# Reading a nanobody interface with a winged helix-turn-helix protein

An arginine sits on a helix just before a glycine-containing loop in the target, a winged helix-turn-helix domain-containing protein from Sulfolobaceae. The binder is a 117-residue nanobody. All structures and outcomes here are computed predictions, and none has been checked by experiment.

Target sequence: MFPSRKKRTEFDIEHDILSACKSGIRKTALMYKANLSYELAKKYISRLLRRGFISFDGTLYYTTESGLKRLEDLEEFQKKRSEFEAICEKLRSASRDMPEEDTTKKEGHRFFGRTMEKKGRHT

Starting binder: QVQLQESGGGLVEAGGSLRLSCLGSGLIDDILSMGWFRQAPGKEREFVASIGQDGGATNYADSVKGRFTISRDNAKNTVYLQMSSLKPEDTAVYYCAGLIGDDPYVWGQGTQVTVSS

Here is the predicted structure of the unmutated complex.
């Protein structure tokens, strides 16, 4: 599989909301800081409220003590995901990149654009 | 529609305890969070405690942490505020509140708590 990295997962959205609410935040500022459309805000703010990970004091949204614990778990998840992705990229680069030399490409783009690039010796 | 009814207020000596109850009726499944607010004479209404509908996770104002406990009995559609080590500055009208969708809160009519020294 080859998931797009352009979109956040549900856990990433939760992470961004919980992080933004640590010191208290108004709804409109929360939506901008956590990059929430109206539909994402409606879905995830209500979910986090129902689970008690954020609270609303009449003016500001705050990450609760249980929300801070959830945030730690989400950050650990993101860290492990990044470690896994780095290993995958290391394995993919080794199998795509040539054993000989690589100076045939000067910069920016992978070689082999062809290959590699292009990539690679692809075939 | 949601209706909230508080009970359990009264007069109590400093250091004493009270348990407030908030009974919800109507479309209570639409509530995202339940909480307690209080308003002392001449002051603005302030947050006291809240509890999430699904997970039971709680939050407290610093002024009541360690002394007040919010809990929920889903079978009875009731949210409780157990107040201990009461101080005269806890004297206020206590309001149950339910958060539905976006703002604003649905409010109960309030119950008076008076803590004498």
């Amino acid at each position: 599989m080859f998931p797009s990295r352009k979109k956040r997962t549900e856990f990433d959205i939760e992470h961004d909301i919980l992080s933004a609410c640590k010191s208290g935040i108004r709804k409109t500022a929360l939506m901008y800081k956590a990059n929430l459309s109206y539909e994402l805000a409606k879905k995830y703010i209500s979910r986090l409220l129902r689970r008690g990970f954020i609270s609303f004091d009449g003016t500001l949204y705050y990450t609760t003590e249980s929300g801070l614990k959830r945030l730690e778990d989400l950050e650990e998840f993101q860290k492990k995901r990044s470690e896994f992705e780095a290993i995958c990229e290391k394995l993919r680069s080794a199998s795509r990149d040539m054993p000989e030399e690589d100076t045939t490409k000067k910069e920016g783009h992978r070689f082999f654009g062809r290959t590699m690039e292009k990539k690679g010796r692809h075939t | 529609q949601v209706q909230l009814q508080e009970s359990g207020g009264g007069l109590v000596e400093a250091g004493g305890s009270l348990r407030l109850s908030c009974l919800g009726s109507g479309l209570i499944d639409d509530i995202l969070s339940m909480g307690w607010f209080r308003q002392a004479p001449g002051k603005e209404r302030e947050f006291v405690a809240s509890i999430g509908q699904d997970g039971g996770a709680t939050n407290y104002a610093d002024s009541v942490k360690g002394r007040f406990t919010i809990s929920r009995d889903n079978a009875k559609n009731t949210v409780y505020l157990q107040m201990s080590s009461l101080k005269p500055e806890d004297t206020a009208v206590y309001y149950c509140a339910g958060l539905i969708g976006d703002d604003p809160y649905v409010w109960g009519q309030g119950t008076q708590v008076t803590v004498s020294s």

Numbering runs sequentially along each chain, without an antibody scheme. The arginine is target R50, and it meets the binder's CDR1 and CDR2 loops, while CDR3 reaches target K27, L49 and F56. Mutated positions always belong to the binder. Each mutant is compared with the parent sequence, meaning the best design so far.

## 1. Positions 52 and 53

Problem: If G to Q at position 52 and Q to D at position 53 go into the binder, is the predicted complex more or less stable?

Solution: Less stable. In the parent's CDR2, G52 grazes target residues 49 to 52, while Q53 packs against target R50 and shares a backbone hydrogen bond with it. The mutant has no reliable pose. Glutamine may crowd position 52, but either mutation could be responsible. Neither is kept.

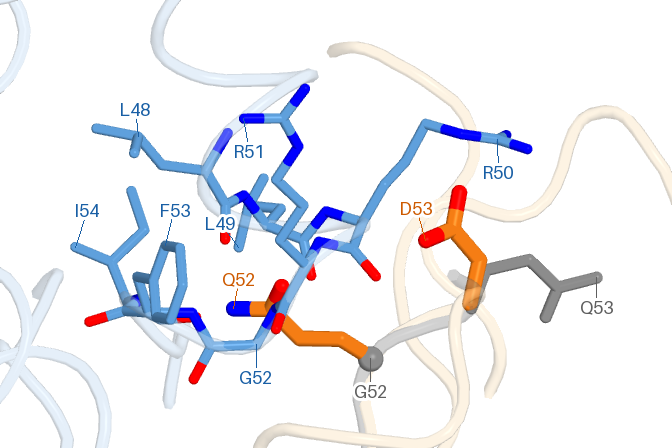
G to Q at position 52 and Q to D at position 53, overlaid on the parent pose near target L49 to G52, with old side chains gray, new ones orange and target residues blue. Only one of the repeated predictions is pictured each time, with dashes for its possible hydrogen bonds; the text goes by what most predictions agree on, which may be fewer bonds.

## 2. Positions 54 and 57

Problem: If I introduce D to Q at position 54 and A to N at position 57, does predicted binding go down?

Solution: Yes, it drops. In CDR2, D54 holds target R50 through a salt bridge, packing and a backbone hydrogen bond, and A57 rests on target G52. The mutant cannot be placed confidently. Losing an acid beside arginines may hurt, although the mutations are not tested separately. The parent sequence stays.

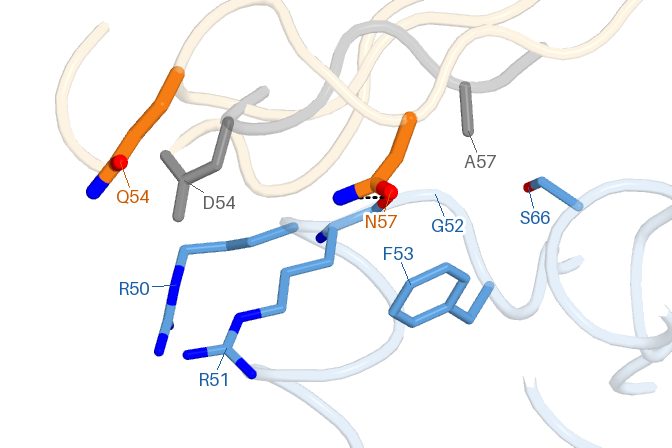
D to Q at position 54 and A to N at position 57, near target R50, R51 and G52.

## 3. Position 102

Problem: Describe the change in predicted affinity resulting from D to T at position 102.

Solution: Predicted affinity falls. D102 in CDR3 forms a salt bridge with target K27, which neutral threonine cannot reproduce, and the mutant's pose is uncertain. This parent may depend on that charge pair, so aspartate stays.

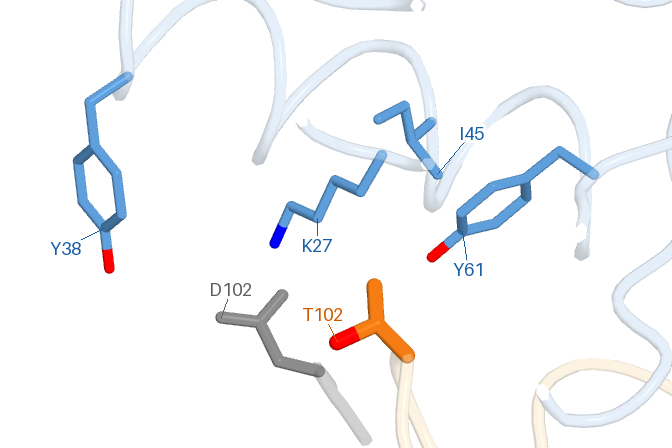
D to T at position 102, near target K27, I45 and Y61.

## 4. Position 52

Problem: State whether G to A at position 52 is favourable or unfavourable for predicted binding.

Solution: Favourable. Alanine brushes target L49, R50, R51 and G52 just as glycine does, so the contacts do not explain the gain. Its methyl group may steady CDR2 by limiting backbone freedom. A52 joins the parent sequence.

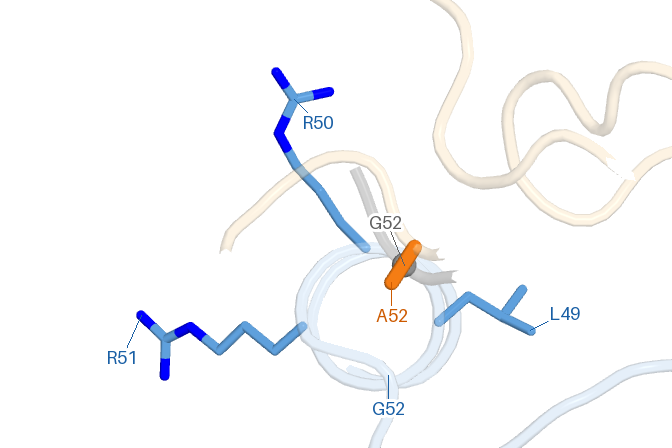
G to A at position 52, beside target L49 to G52.

## 5. Position 32

Problem: What's the predicted binding outcome of L to F at position 32?

Solution: A large reduction. L32 in CDR1 lies against S46, L49 and R50 on the target helix, whereas the mutant finds no dependable pose. A rigid aromatic ring is probably too bulky here. Leucine stays.

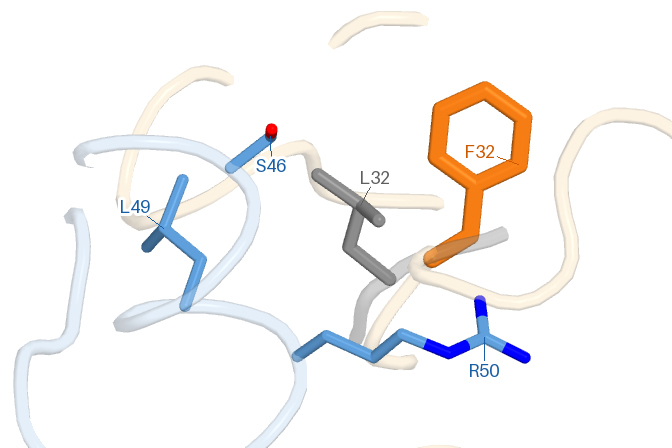
L to F at position 32, overlaid on the parent pose beside target S46, L49 and R50.

## 6. Position 52

Problem: If A to P at position 52 goes into the binder, is the modelled complex more or less stable?

Solution: Much less stable. A52 lightly touches the target around R50, but with proline no trustworthy pose emerges. Proline restricts the backbone and lacks an amide hydrogen, so it may distort the stretch where binder residues 53 and 54 bond to target R50. It is discarded.

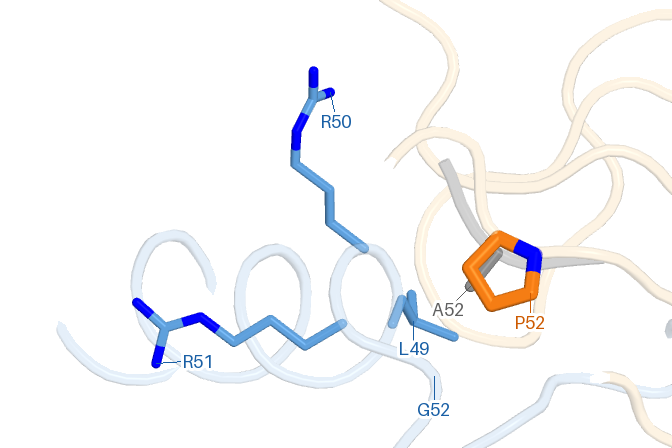
A to P at position 52, overlaid on the parent pose beside target L49 to G52.

## 7. Position 59

Problem: If I introduce N to T at position 59, does predicted binding go down?

Solution: No, it goes up. N59 in CDR2 hydrogen-bonds to target S55 and packs against target T64, while threonine only packs against S55. Its branched shape may suit the binder's local backbone well enough to outweigh the lost bond. T59 is carried forward.

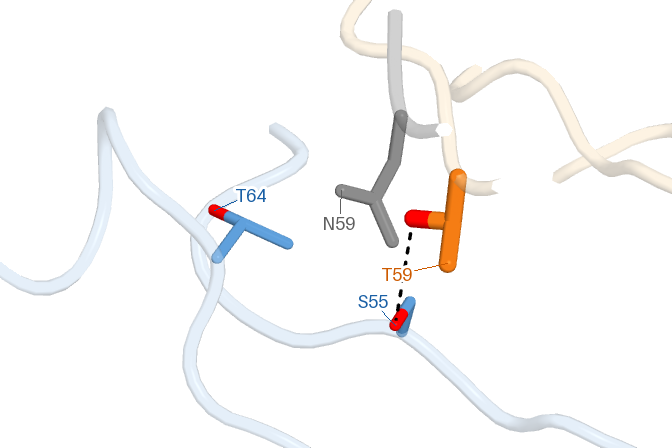
N to T at position 59, near target S55 and T64.

## 8. Position 31

Problem: Describe the change in predicted affinity resulting from I to K at position 31.

Solution: Predicted affinity falls sharply. I31 in CDR1 hydrogen-bonds to target R50 through its backbone. Lysine could in principle do likewise, yet the mutant has no convincing pose. Its positive charge may repel the arginine, or the loop may need isoleucine to hold its shape. I31 stays.

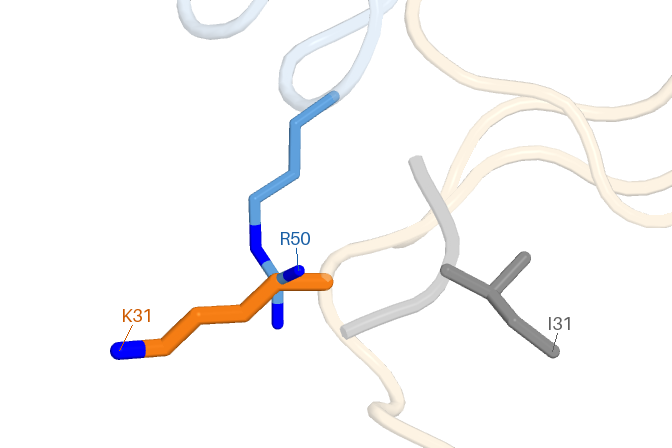
I to K at position 31, overlaid on the parent pose beside target R50.

## 9. Position 99

Problem: State whether L to F at position 99 is favourable or unfavourable for predicted binding.

Solution: Strongly unfavourable. Both side chains pack from CDR3 against target L49 and F56, so the contacts leave the loss unexplained. Leucine may simply fit this hydrophobic patch better than a flat ring, and it is retained.

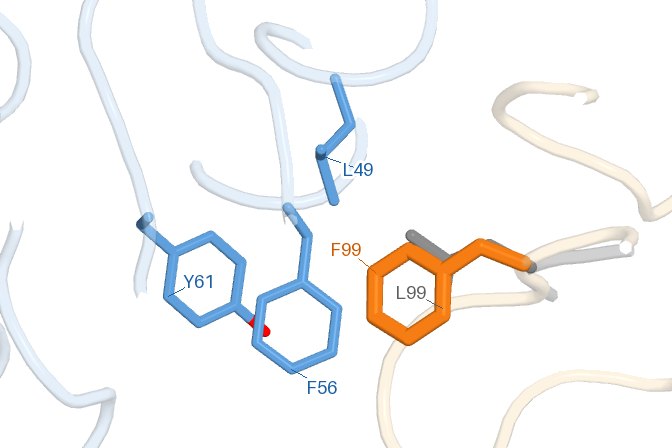
L to F at position 99, near target L49, F56 and Y61.

## 10. Positions 52 and 102

Problem: What's the predicted binding outcome of A to T at position 52 with D to F at position 102?

Solution: A large reduction. In the parent, A52 skims the target around R50, and D102 now only grazes target K27 and S46. The mutant cannot be positioned reliably. Both replacements add bulk, and either could obstruct the fit. Neither is kept.

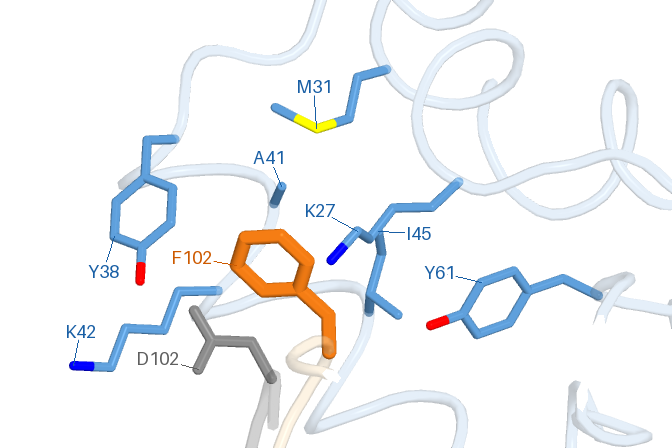
D to F at position 102, near target K27, Y38, I45 and Y61.

## 11. Positions 54 and 101

Problem: If D to E at position 54 and G to E at position 101 go into the binder, is the predicted complex more or less stable?

Solution: More stable. E54 gives up the salt bridge to target R50, keeps the backbone bond and packs against both R50 and R51. In CDR3, G101 hardly reaches target S46, whereas E101 packs against target K42. Long acidic side chains plausibly suit this basic surface, though the credit cannot be divided. Both enter the parent sequence.

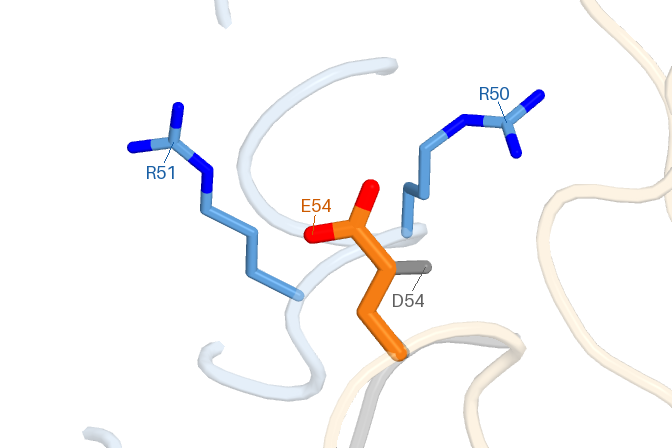
D to E at position 54, beside target R50 and R51.

## 12. Position 52

Problem: If I introduce A to I at position 52, does predicted binding go down?

Solution: Yes, it drops steeply. Alanine's light contact with target residues 49 to 52 gives way to an uncertain pose. Together with the glutamine, proline and threonine mutants, this suggests little room for anything beyond a methyl group. A52 stays.

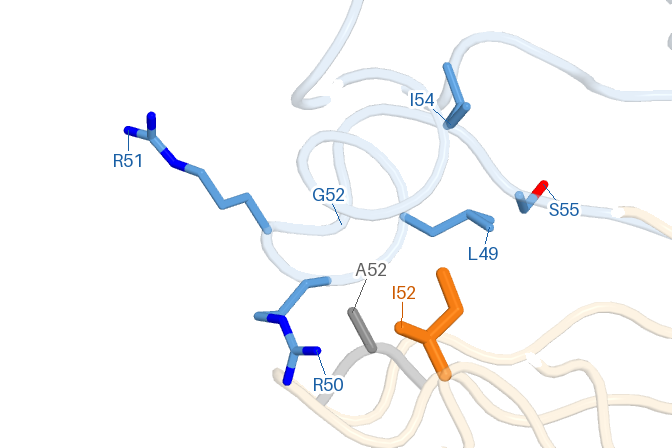
A to I at position 52, near target L49 to G52, I54 and S55.

## 13. Positions 32 and 102

Problem: Describe the change in predicted affinity resulting from L to T at position 32 with D to T at position 102.

Solution: Predicted affinity rises. T32 keeps leucine's contacts with target S46, L49 and R50. Where D102 only brushes target K27, Y38 and K42, T102 hydrogen-bonds to K27, packs against I45, S46 and L49, and makes a backbone hydrogen bond to Y61. Binder D103 gains a salt bridge with K27, while E101 loses its packing on K42.

Mutant 3 fares worse with the same T102, so context appears to matter, whether through T32 or the mutations adopted since. Both threonines are kept.

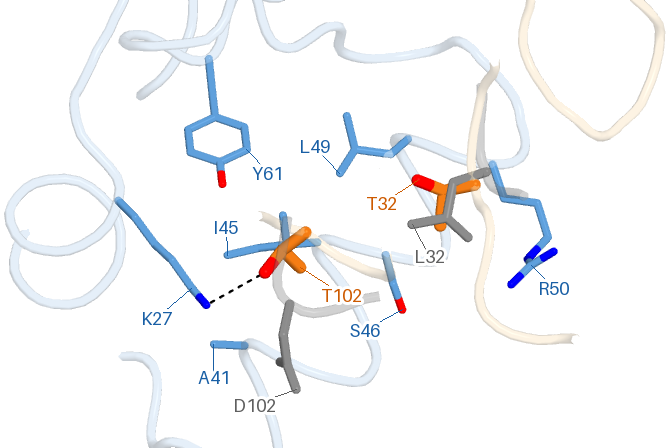
L to T at position 32 and D to T at position 102, near target K27, I45, L49, R50 and Y61.

## 14. Positions 57 and 105

Problem: State whether A to D at position 57 with Y to F at position 105 is favourable or unfavourable for predicted binding.

Solution: Strongly unfavourable. A57 scarcely meets target R51 and G52, whereas D57 packs against G52 and hydrogen-bonds to target S66. In CDR3, F105 still packs against target F56 and G58 but loses tyrosine's hydrogen bond to the F56 backbone. Binder T102 and D103 also stop packing against target L49 and F56, respectively. The missing hydroxyl is a plausible cause, and neither mutation is kept.

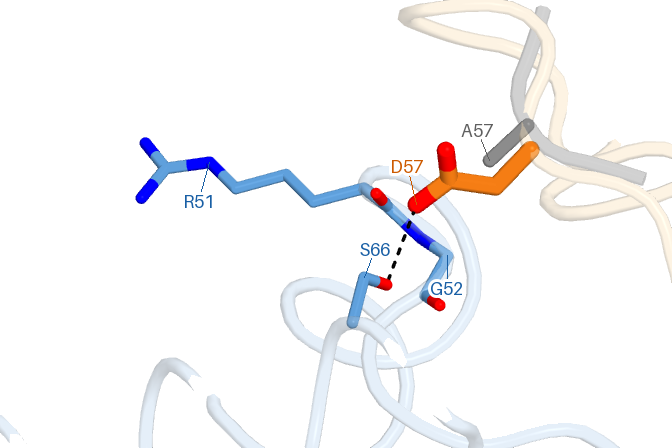
A to D at position 57, near target R51, G52 and S66.

## 15. Positions 54 and 105

Problem: What's the predicted binding outcome of E to D at position 54 with Y to E at position 105?

Solution: A large reduction. D54 bridges to target R50 but loses the packing and salt bridge that E54 makes with R51 in this parent. E105 has no lasting target contact, abandoning tyrosine's hold on F56 and G58. Binder Q53 and P104 gain packing on target R50 and F56, but T102 and D103 lose theirs on L49 and F56. Since earlier parents tolerate D54, losing tyrosine is the likelier cause. The parent sequence stays.

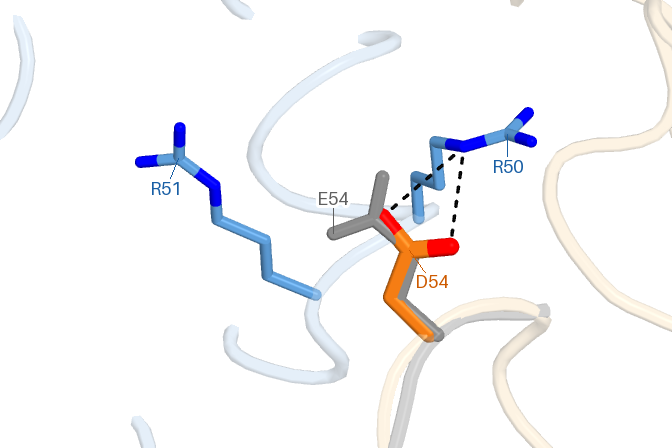
E to D at position 54, beside target R50 and R51.

## 16. Positions 57 and 104

Problem: If A to D at position 57 and P to D at position 104 go into the binder, is the modelled complex more or less stable?

Solution: More stable. D57 again replaces alanine's faint contacts with packing on target G52 and a hydrogen bond to S66. Neither residue at position 104 in CDR3 touches the target consistently, so any effect there is probably indirect. Binder D103 gains packing on target K27, while T102 loses it on L49. Neither mutation is isolated, but tolerance of D57 points further to position 105 in mutant 14. Both are kept.

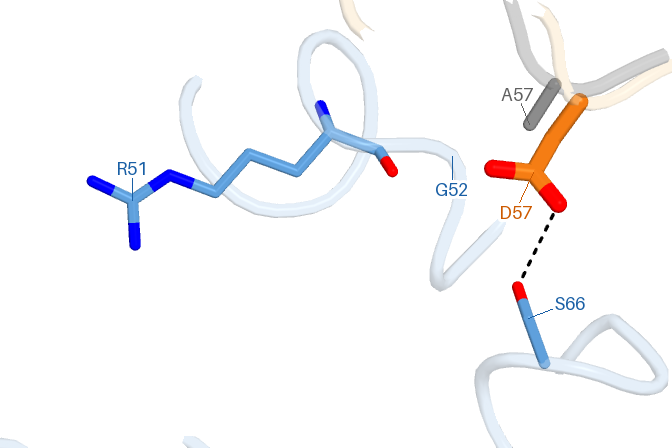
A to D at position 57, near target R51, G52 and S66.

## What this target wants

Mutant 16 is the best design, with a confidently modelled interface and far better predicted binding than the start. It carries T32, A52, E54, D57, T59, E101, T102 and D104.

Final binder: QVQLQESGGGLVEAGGSLRLSCLGSGLIDDITSMGWFRQAPGKEREFVASIAQEGGDTTYADSVKGRFTISRDNAKNTVYLQMSSLKPEDTAVYYCAGLIETDDYVWGQGTQVTVSS

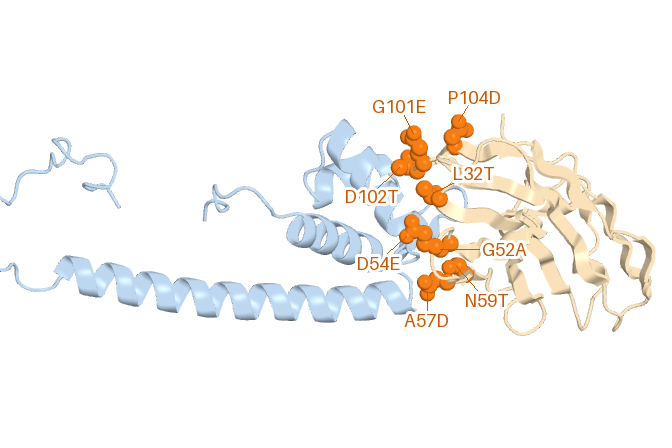
The final complex, with the target pale blue, the binder pale orange and side chains that differ from the start as orange spheres.

The predictions favour a CDR2 that holds target R50 through the backbones of Q53 and E54, with alanine at position 52 and threonine at 59 against target S55. Acids at 54 and 57 suit target R50, R51 and S66, although both arrive in paired mutations. In CDR1, threonine or leucine at 32 fits the target helix.

In CDR3, the predictions favour leucine at 99 against target L49 and F56, and tyrosine at 105 against F56 and G58, although its hydrogen bond is not seen in the final model. Binder T102 and D103 engage target K27, with threonine's value depending on context. Framework F37 and F47 pack against target D57.

The changes to avoid, on these predictions, are proline or added bulk at 52, phenylalanine at 32 or 99, lysine at 31 and, probably, replacing the tyrosine at 105.